# Fitting a minibinder to a DUF1203 protein

A binder that covers a chemically mixed surface must bury its nonpolar patches without stranding the polar groups between them. The site on this target, a DUF1203 domain-containing protein from Pseudomonadota, posed that problem across several strands and loops, where tyrosines, prolines and aliphatic side chains lay among charged and amide groups.

Target sequence: MTALKVIAMPTSEARAYQRGEVDANGRVPEKEASTGPGNPCRHCLQTIEAGAEKLVLAYRPFHDLQPYAELGPIFLHGRECDRHDETAGFPSMFSRWGTVMVRGYGTDNRIQYQCARHVPVDELESQCIEMLNDPNVAYLHVRTSQYNCYQCRVERA

Starting minibinder, 75 residues: GKSPLEEFLDKLVRKGFLTPEDAKIILENPEALIFNPVDGVFFGHPVPYRPELFPSEERQKEVQQLVFDFQAKYN

The binder met the site mainly through a long loop, its third helix and its C-terminal tail. All structures and effects on binding described here came from computation, not from experiment.

## 1. F68W/Y74N

This pair of substitutions was predicted to stabilize the complex and gave the best design so far. In the binder's third helix, F68 had lain against target V56, L57, A58, G72 and P73; tryptophan concentrated on L57, A58 and P73, a nonpolar patch plausibly suited to its broad ring. In the tail, N74 kept the tyrosine's contact with target Y147 but not Q146. The first helix also shifted its contacts, with binder S3 and P4 engaging Q146 and P4 replacing L5 against Y147. Neither substitution could be credited alone.

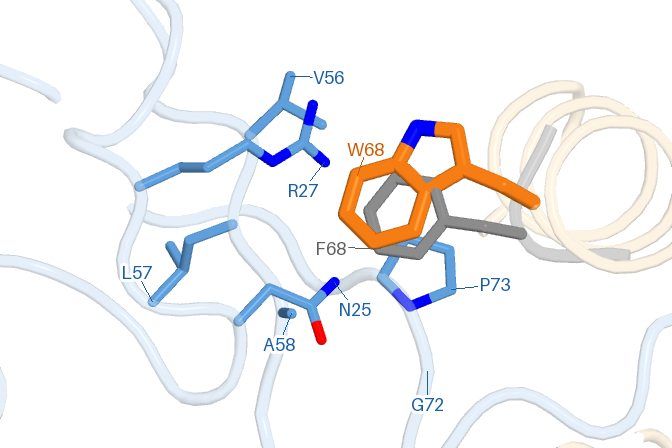
F68W near target L57, A58 and P73, with the old side chain gray, the new one orange and target residues blue. In every panel, a dashed line is a polar contact in that particular model; a bond that most other predictions lack is treated as absent in the text.

## 2. I34S/W68F

The mutant ranked far worse than the best design so far, and no reliable pose emerged. Binder I34, in the long loop, had packed against target Y68, E70 and I111, a space that a small, polar serine would fill poorly. Because phenylalanine at binder position 68 had supported a complex in the starting design, I34S was the likelier cause, although it was not tested alone.

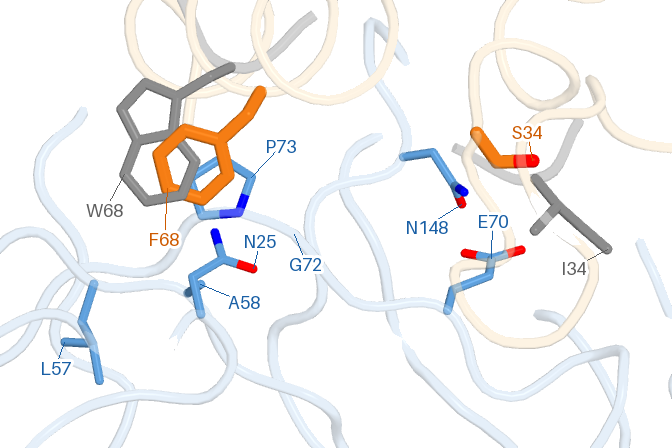
W68F and I34S with target L57, A58, E70 and P73.

## 3. V38P/D39N

With these two loop substitutions the design ranked better, and both were carried forward. Binder V38 had contacted target Q66, P67 and A69; proline exchanged Q66 for the nonpolar L65. Binder D39 had rested on target P67, whereas N39 had no consistent partner. Farther away, binder N75 gained packing against target I74. Proline may have stiffened the loop in a useful shape, but the removal of a negative charge could also have contributed.

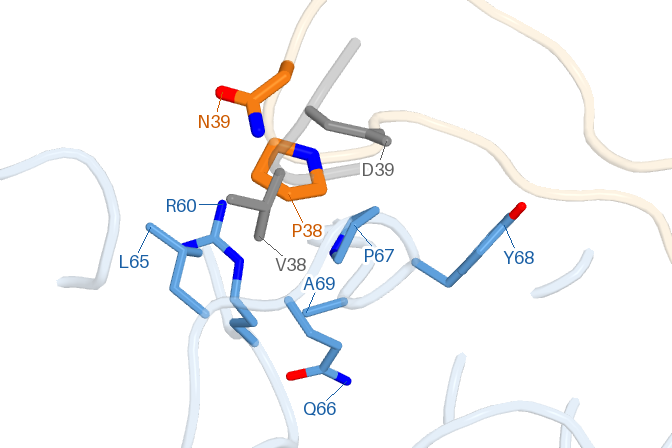
V38P and D39N beside target L65, Q66, P67 and A69.

## 4. T19R/P37S

These substitutions left the ranking essentially unchanged and were not kept. Binder position 19 made no lasting target contact as either threonine or arginine. Binder P37 had only grazed target P67 and E70, and serine grazed P67. Both positions appeared peripheral, and losing a hydrogen bond from binder N36 to the backbone of target L71 carried no evident net cost.

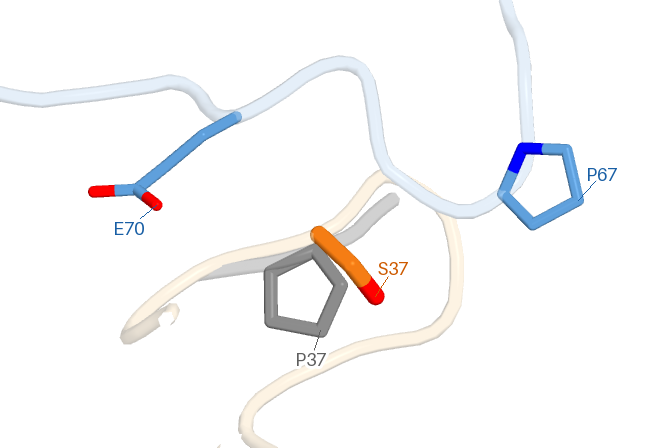
P37S near target P67 and E70.

## 5. A32I/L33I

Predicted stability stayed about level, so the best design so far was retained. Isoleucine at binder position 32 packed against target Y113, as alanine had. At position 33, the backbone hydrogen bond to target R103 survived while that to N148 disappeared. Binder H45 gained a hydrogen bond to Y113, and binder Q71 lost contact with target C149. These small gains and losses may have cancelled.

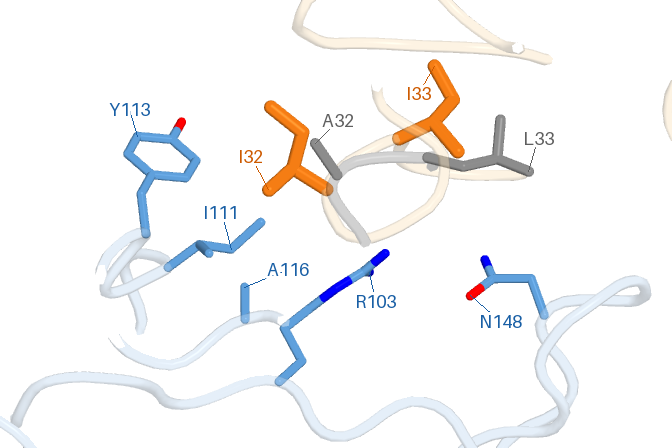
L33I and A32I among target R103, Y113 and N148.

## 6. W68M/Q71F

A large destabilization was predicted for this mutant, which could not be placed confidently on the target. Methionine replaced the binder's rigid ring over target L57, A58 and P73 with a flexible chain. Binder Q71, on the same helix, had packed against target P73 and C149 while hydrogen-bonding to the backbone of Y147 and N148. A phenylalanine side chain could not make those bonds, though either substitution might have been responsible.

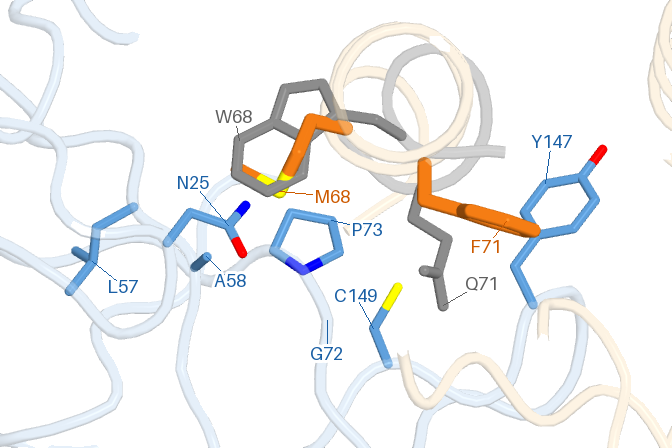
W68M and Q71F with target L57, A58, P73, Y147 and C149.

## 7. P30L/L33M

This combination ranked much worse and yielded no dependable model of the complex. Binder P30 had packed on target H118, and the backbone of L33 had bonded to target R103 and N148. Methionine could in principle preserve backbone bonds, so the contacts alone did not explain the result. Replacing the proline may have loosened the loop that presented them.

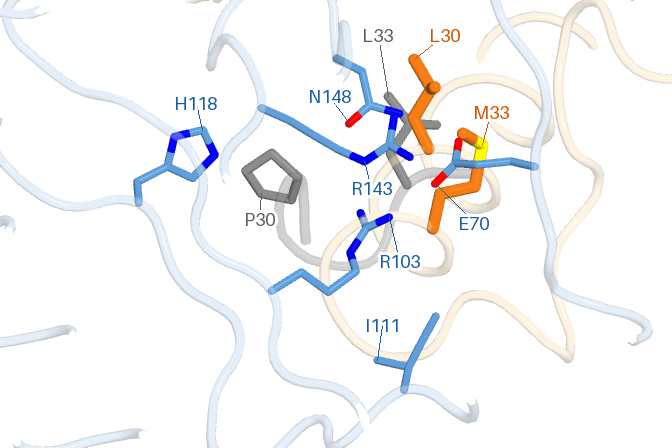
L33M and P30L, laid onto the earlier design's pose, near target R103, H118 and N148.

## 8. P38L/N75I

The two substitutions were predicted to destabilize the complex severely, leaving its arrangement uncertain. Leucine removed the binder's proline ring from beside target L65, P67 and A69. The binder's terminal N75 had bonded through its backbone to target G38, R42 and Q151, and through its side chain to R42 and the backbone of P73 and F75. Isoleucine had no amide to sustain the side-chain bonds, a plausible but unisolated cause.

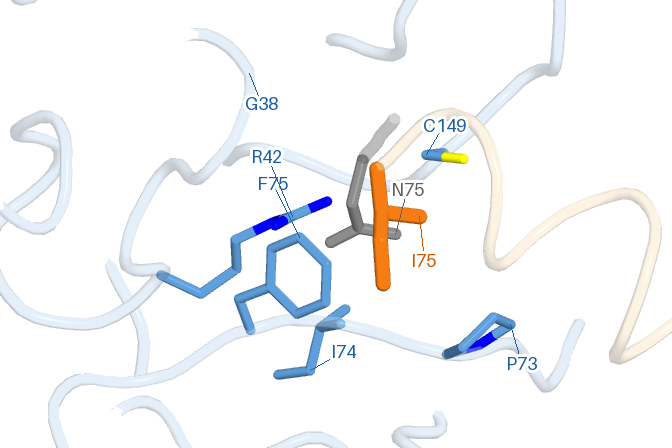
N75I among target G38, R42, P73 and F75.

## 9. I34L/N36D

The ranking fell steeply with this pair. At binder position 34, leucine still reached target Y68 and E70 but missed I111. Binder N36 had bonded to the backbone of target L71; aspartate instead formed a salt bridge with target R60 and lay against E70. Binder A32 also lost target Y113. The new ion pair evidently did not offset the losses, perhaps because it brought a carboxylate close to the acidic E70.

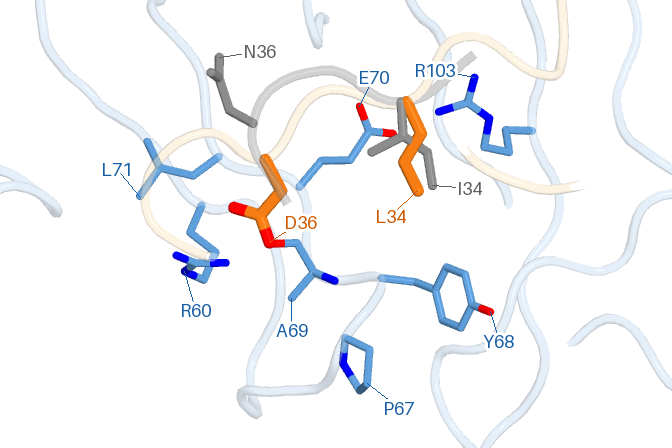
I34L and N36D near target R60, Y68, E70 and L71.

## 10. I34L/F42H

This mutant ranked far below the best design so far, with no trustworthy binding geometry. Binder I34 and F42 had both packed against target Y68. Leucine moved the branch point of one side chain, and histidine made the other smaller and more polar, so the shared packing may have suffered. The recurrence of I34L suggested sensitivity to shape at that position, without proving it.

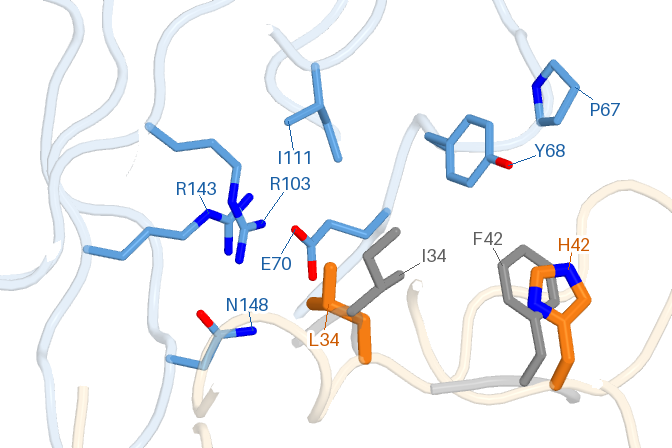
I34L and F42H, laid onto the earlier design's pose, around target Y68, E70 and I111.

## 11. L5T/Q71H

Here the complex was predicted to be much less stable, and no convincing pose was found. Binder L5, in the first helix, had only brushed target Q146, whereas Q71 had reached the backbone of target Y147 and N148. Histidine can form hydrogen bonds, but its ring may not have matched glutamine's reach and geometry. An effect of threonine on the first helix remained possible.

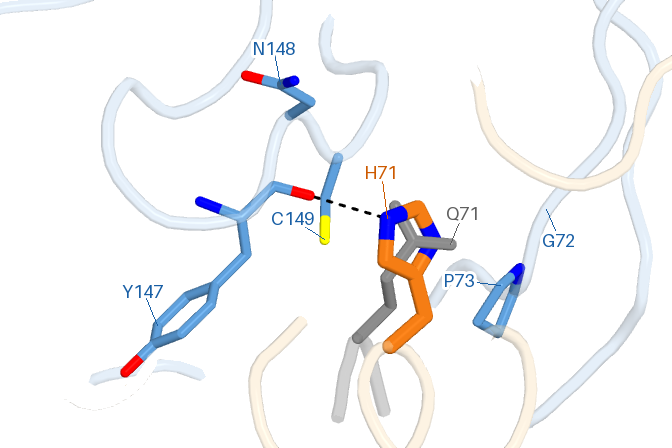
Q71H beside target P73, Y147, N148 and C149.

## 12. F35K/A72L

Together these substitutions were predicted to destabilize the complex strongly. Binder F35 had packed on target N148 and bonded through its backbone to E70; lysine made only glancing contact with E70, I111 and Y113. Nearby, binder E31 lost target R103 and A116, and A32 lost Y113. In the third helix, L72 added target F75 to alanine's contact with P73. That extra packing apparently could not compensate for a loop that had partly disengaged.

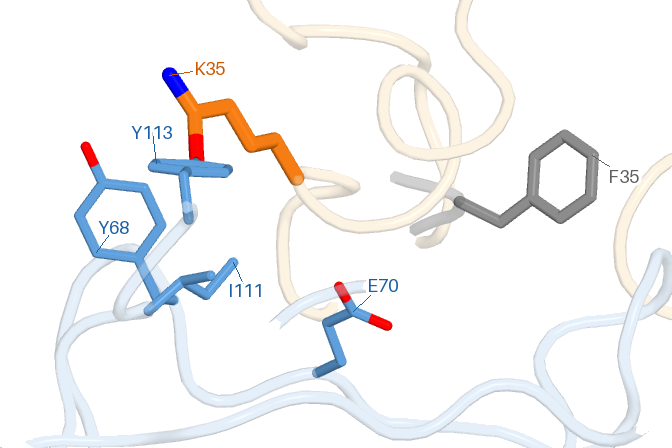
F35K near target E70, I111 and Y113, with the old binder laid onto the new pose.

## 13. P30S/F35N

The resulting design ranked far worse and lacked a well-defined position on the target. Two binder rings were removed: P30 from against target H118 and F35 from against target N148. Small polar replacements probably offered less packing and less conformational restraint, though their separate effects were unknown.

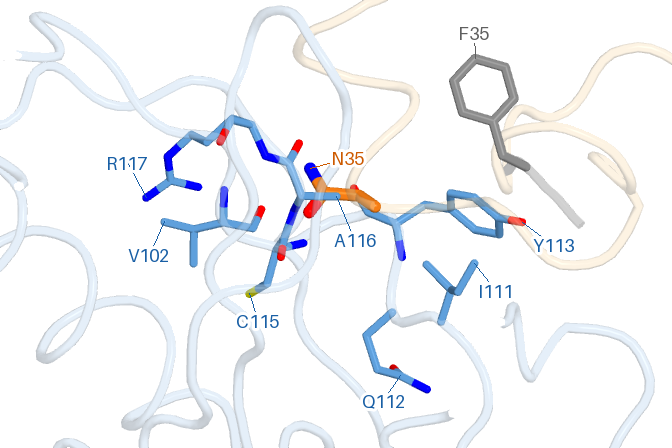
F35N, laid onto the earlier design's pose, near target I111, Y113 and A116.

## 14. I34D/Q60R

A sharp loss of stability was predicted, and the model gave no credible complex. Binder Q60, in the third helix, had made no persistent target contact. Aspartate at binder position 34, however, put a negative charge where isoleucine had packed against target Y68, I111 and the acidic E70. Lost packing and charge repulsion made I34D the more likely cause.

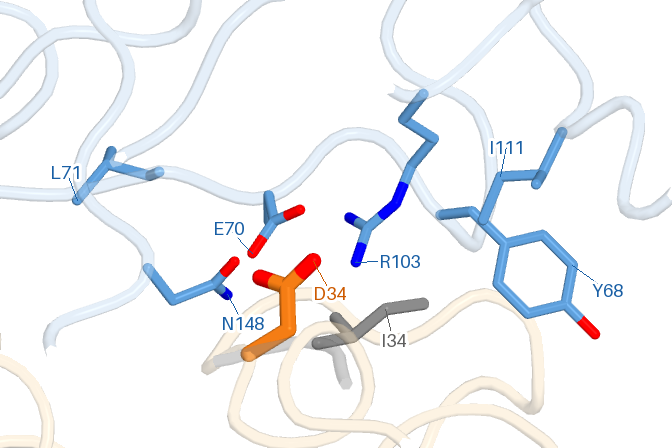
I34D, laid onto the earlier design's pose, among target Y68, E70 and I111.

## 15. F35R/Q71N

This pairing ranked much worse, with the binding mode unresolved. Arginine placed a flexible, charged chain where binder F35 had lain on target N148. Asparagine retained the amide of binder Q71 but was one methylene shorter, possibly too short to reach the backbone of target Y147 and N148. Both changes thus bore on the same target loop.

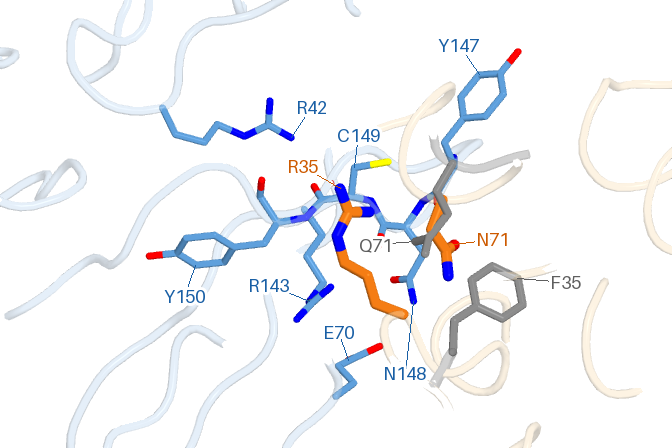
Q71N and F35R, laid onto the earlier design's pose, near target E70, Y147 and N148.

## 16. P38Q/N75M

The prediction was a pronounced destabilization, without a reliable pose. Glutamine removed the compact binder ring beside target L65, P67 and A69. Methionine, like isoleucine before it, could not replace the bonds from binder N75's side chain to target R42, P73 and F75. Since positions 38 and 75 again changed together, their contributions remained entangled.

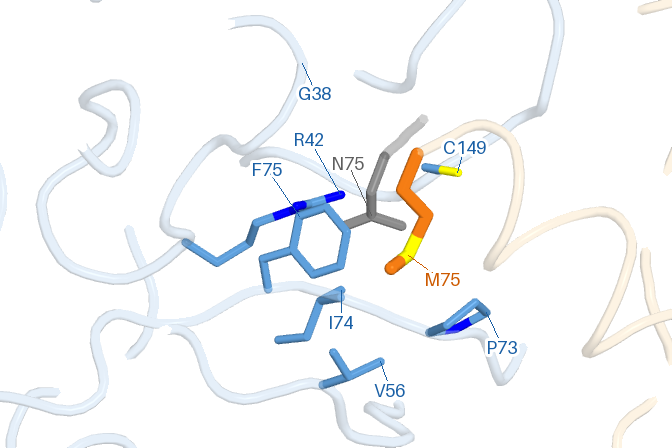
N75M among target R42, P73, I74 and F75.

## 17. E31D/L33G

Shortening these two side chains gave a far worse ranking. Binder E31 had packed on target A116 and bonded through its backbone to R103; aspartate only skimmed M101, A116 and R117. Glycine lost the backbone bonds of L33 to target R103 and N148. Binder P30 and F35 found new contacts, but A32 lost target Y113 and I34 lost Y68 and E70. The loop had apparently slipped, perhaps through glycine's flexibility, since isoleucine at position 33 had kept the R103 bond.

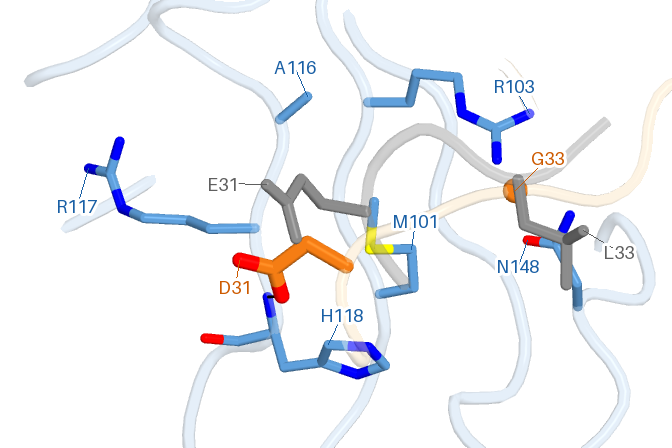
E31D and L33G near target R103, A116 and N148.

## What the target asked of a binder

The best design overall was mutant 3, carrying V38P/D39N/F68W/Y74N. It ranked far better than the starting design, and its interface was predicted with confidence.

Final sequence: GKSPLEEFLDKLVRKGFLTPEDAKIILENPEALIFNPPNGVFFGHPVPYRPELFPSEERQKEVQQLVWDFQAKNN

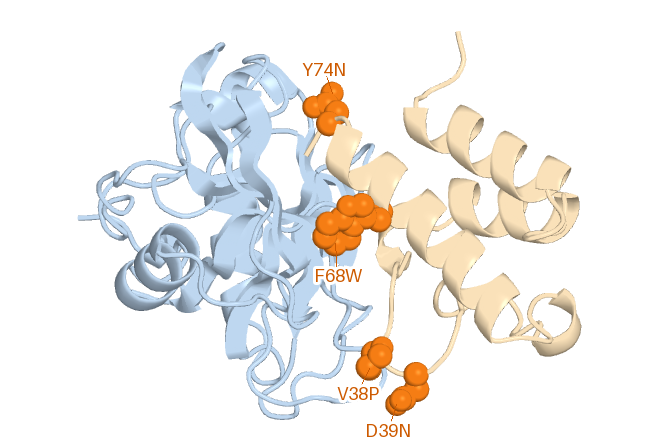
The final complex, with the target pale blue, the binder pale orange and side chains that differ from the start as orange spheres.

Because substitutions came in pairs, preferences at single positions remained inferences. In the binder's long loop, the predictions favored isoleucine at 34 against target Y68, E70 and I111, an aromatic ring at 35 against N148, and prolines at 30 and 38. Leucine or isoleucine at 33 was compatible with the backbone bond to target R103. At the binder's C-terminal end, they favored a large aromatic residue at 68 over target L57, A58 and P73, glutamine at 71 to reach the backbone of Y147 and N148, and asparagine at 75 for the polar groups around R42.

Binder positions 19, 32 and 37 appeared tolerant of the changes tried. The predictions disfavored mutants that put polar or charged groups at 34 or 35, glycine at 33, or anything tried in place of the amides at 71 and 75. Neither a new salt bridge nor added nonpolar contact rescued a design whose loop had lost its modelled fit.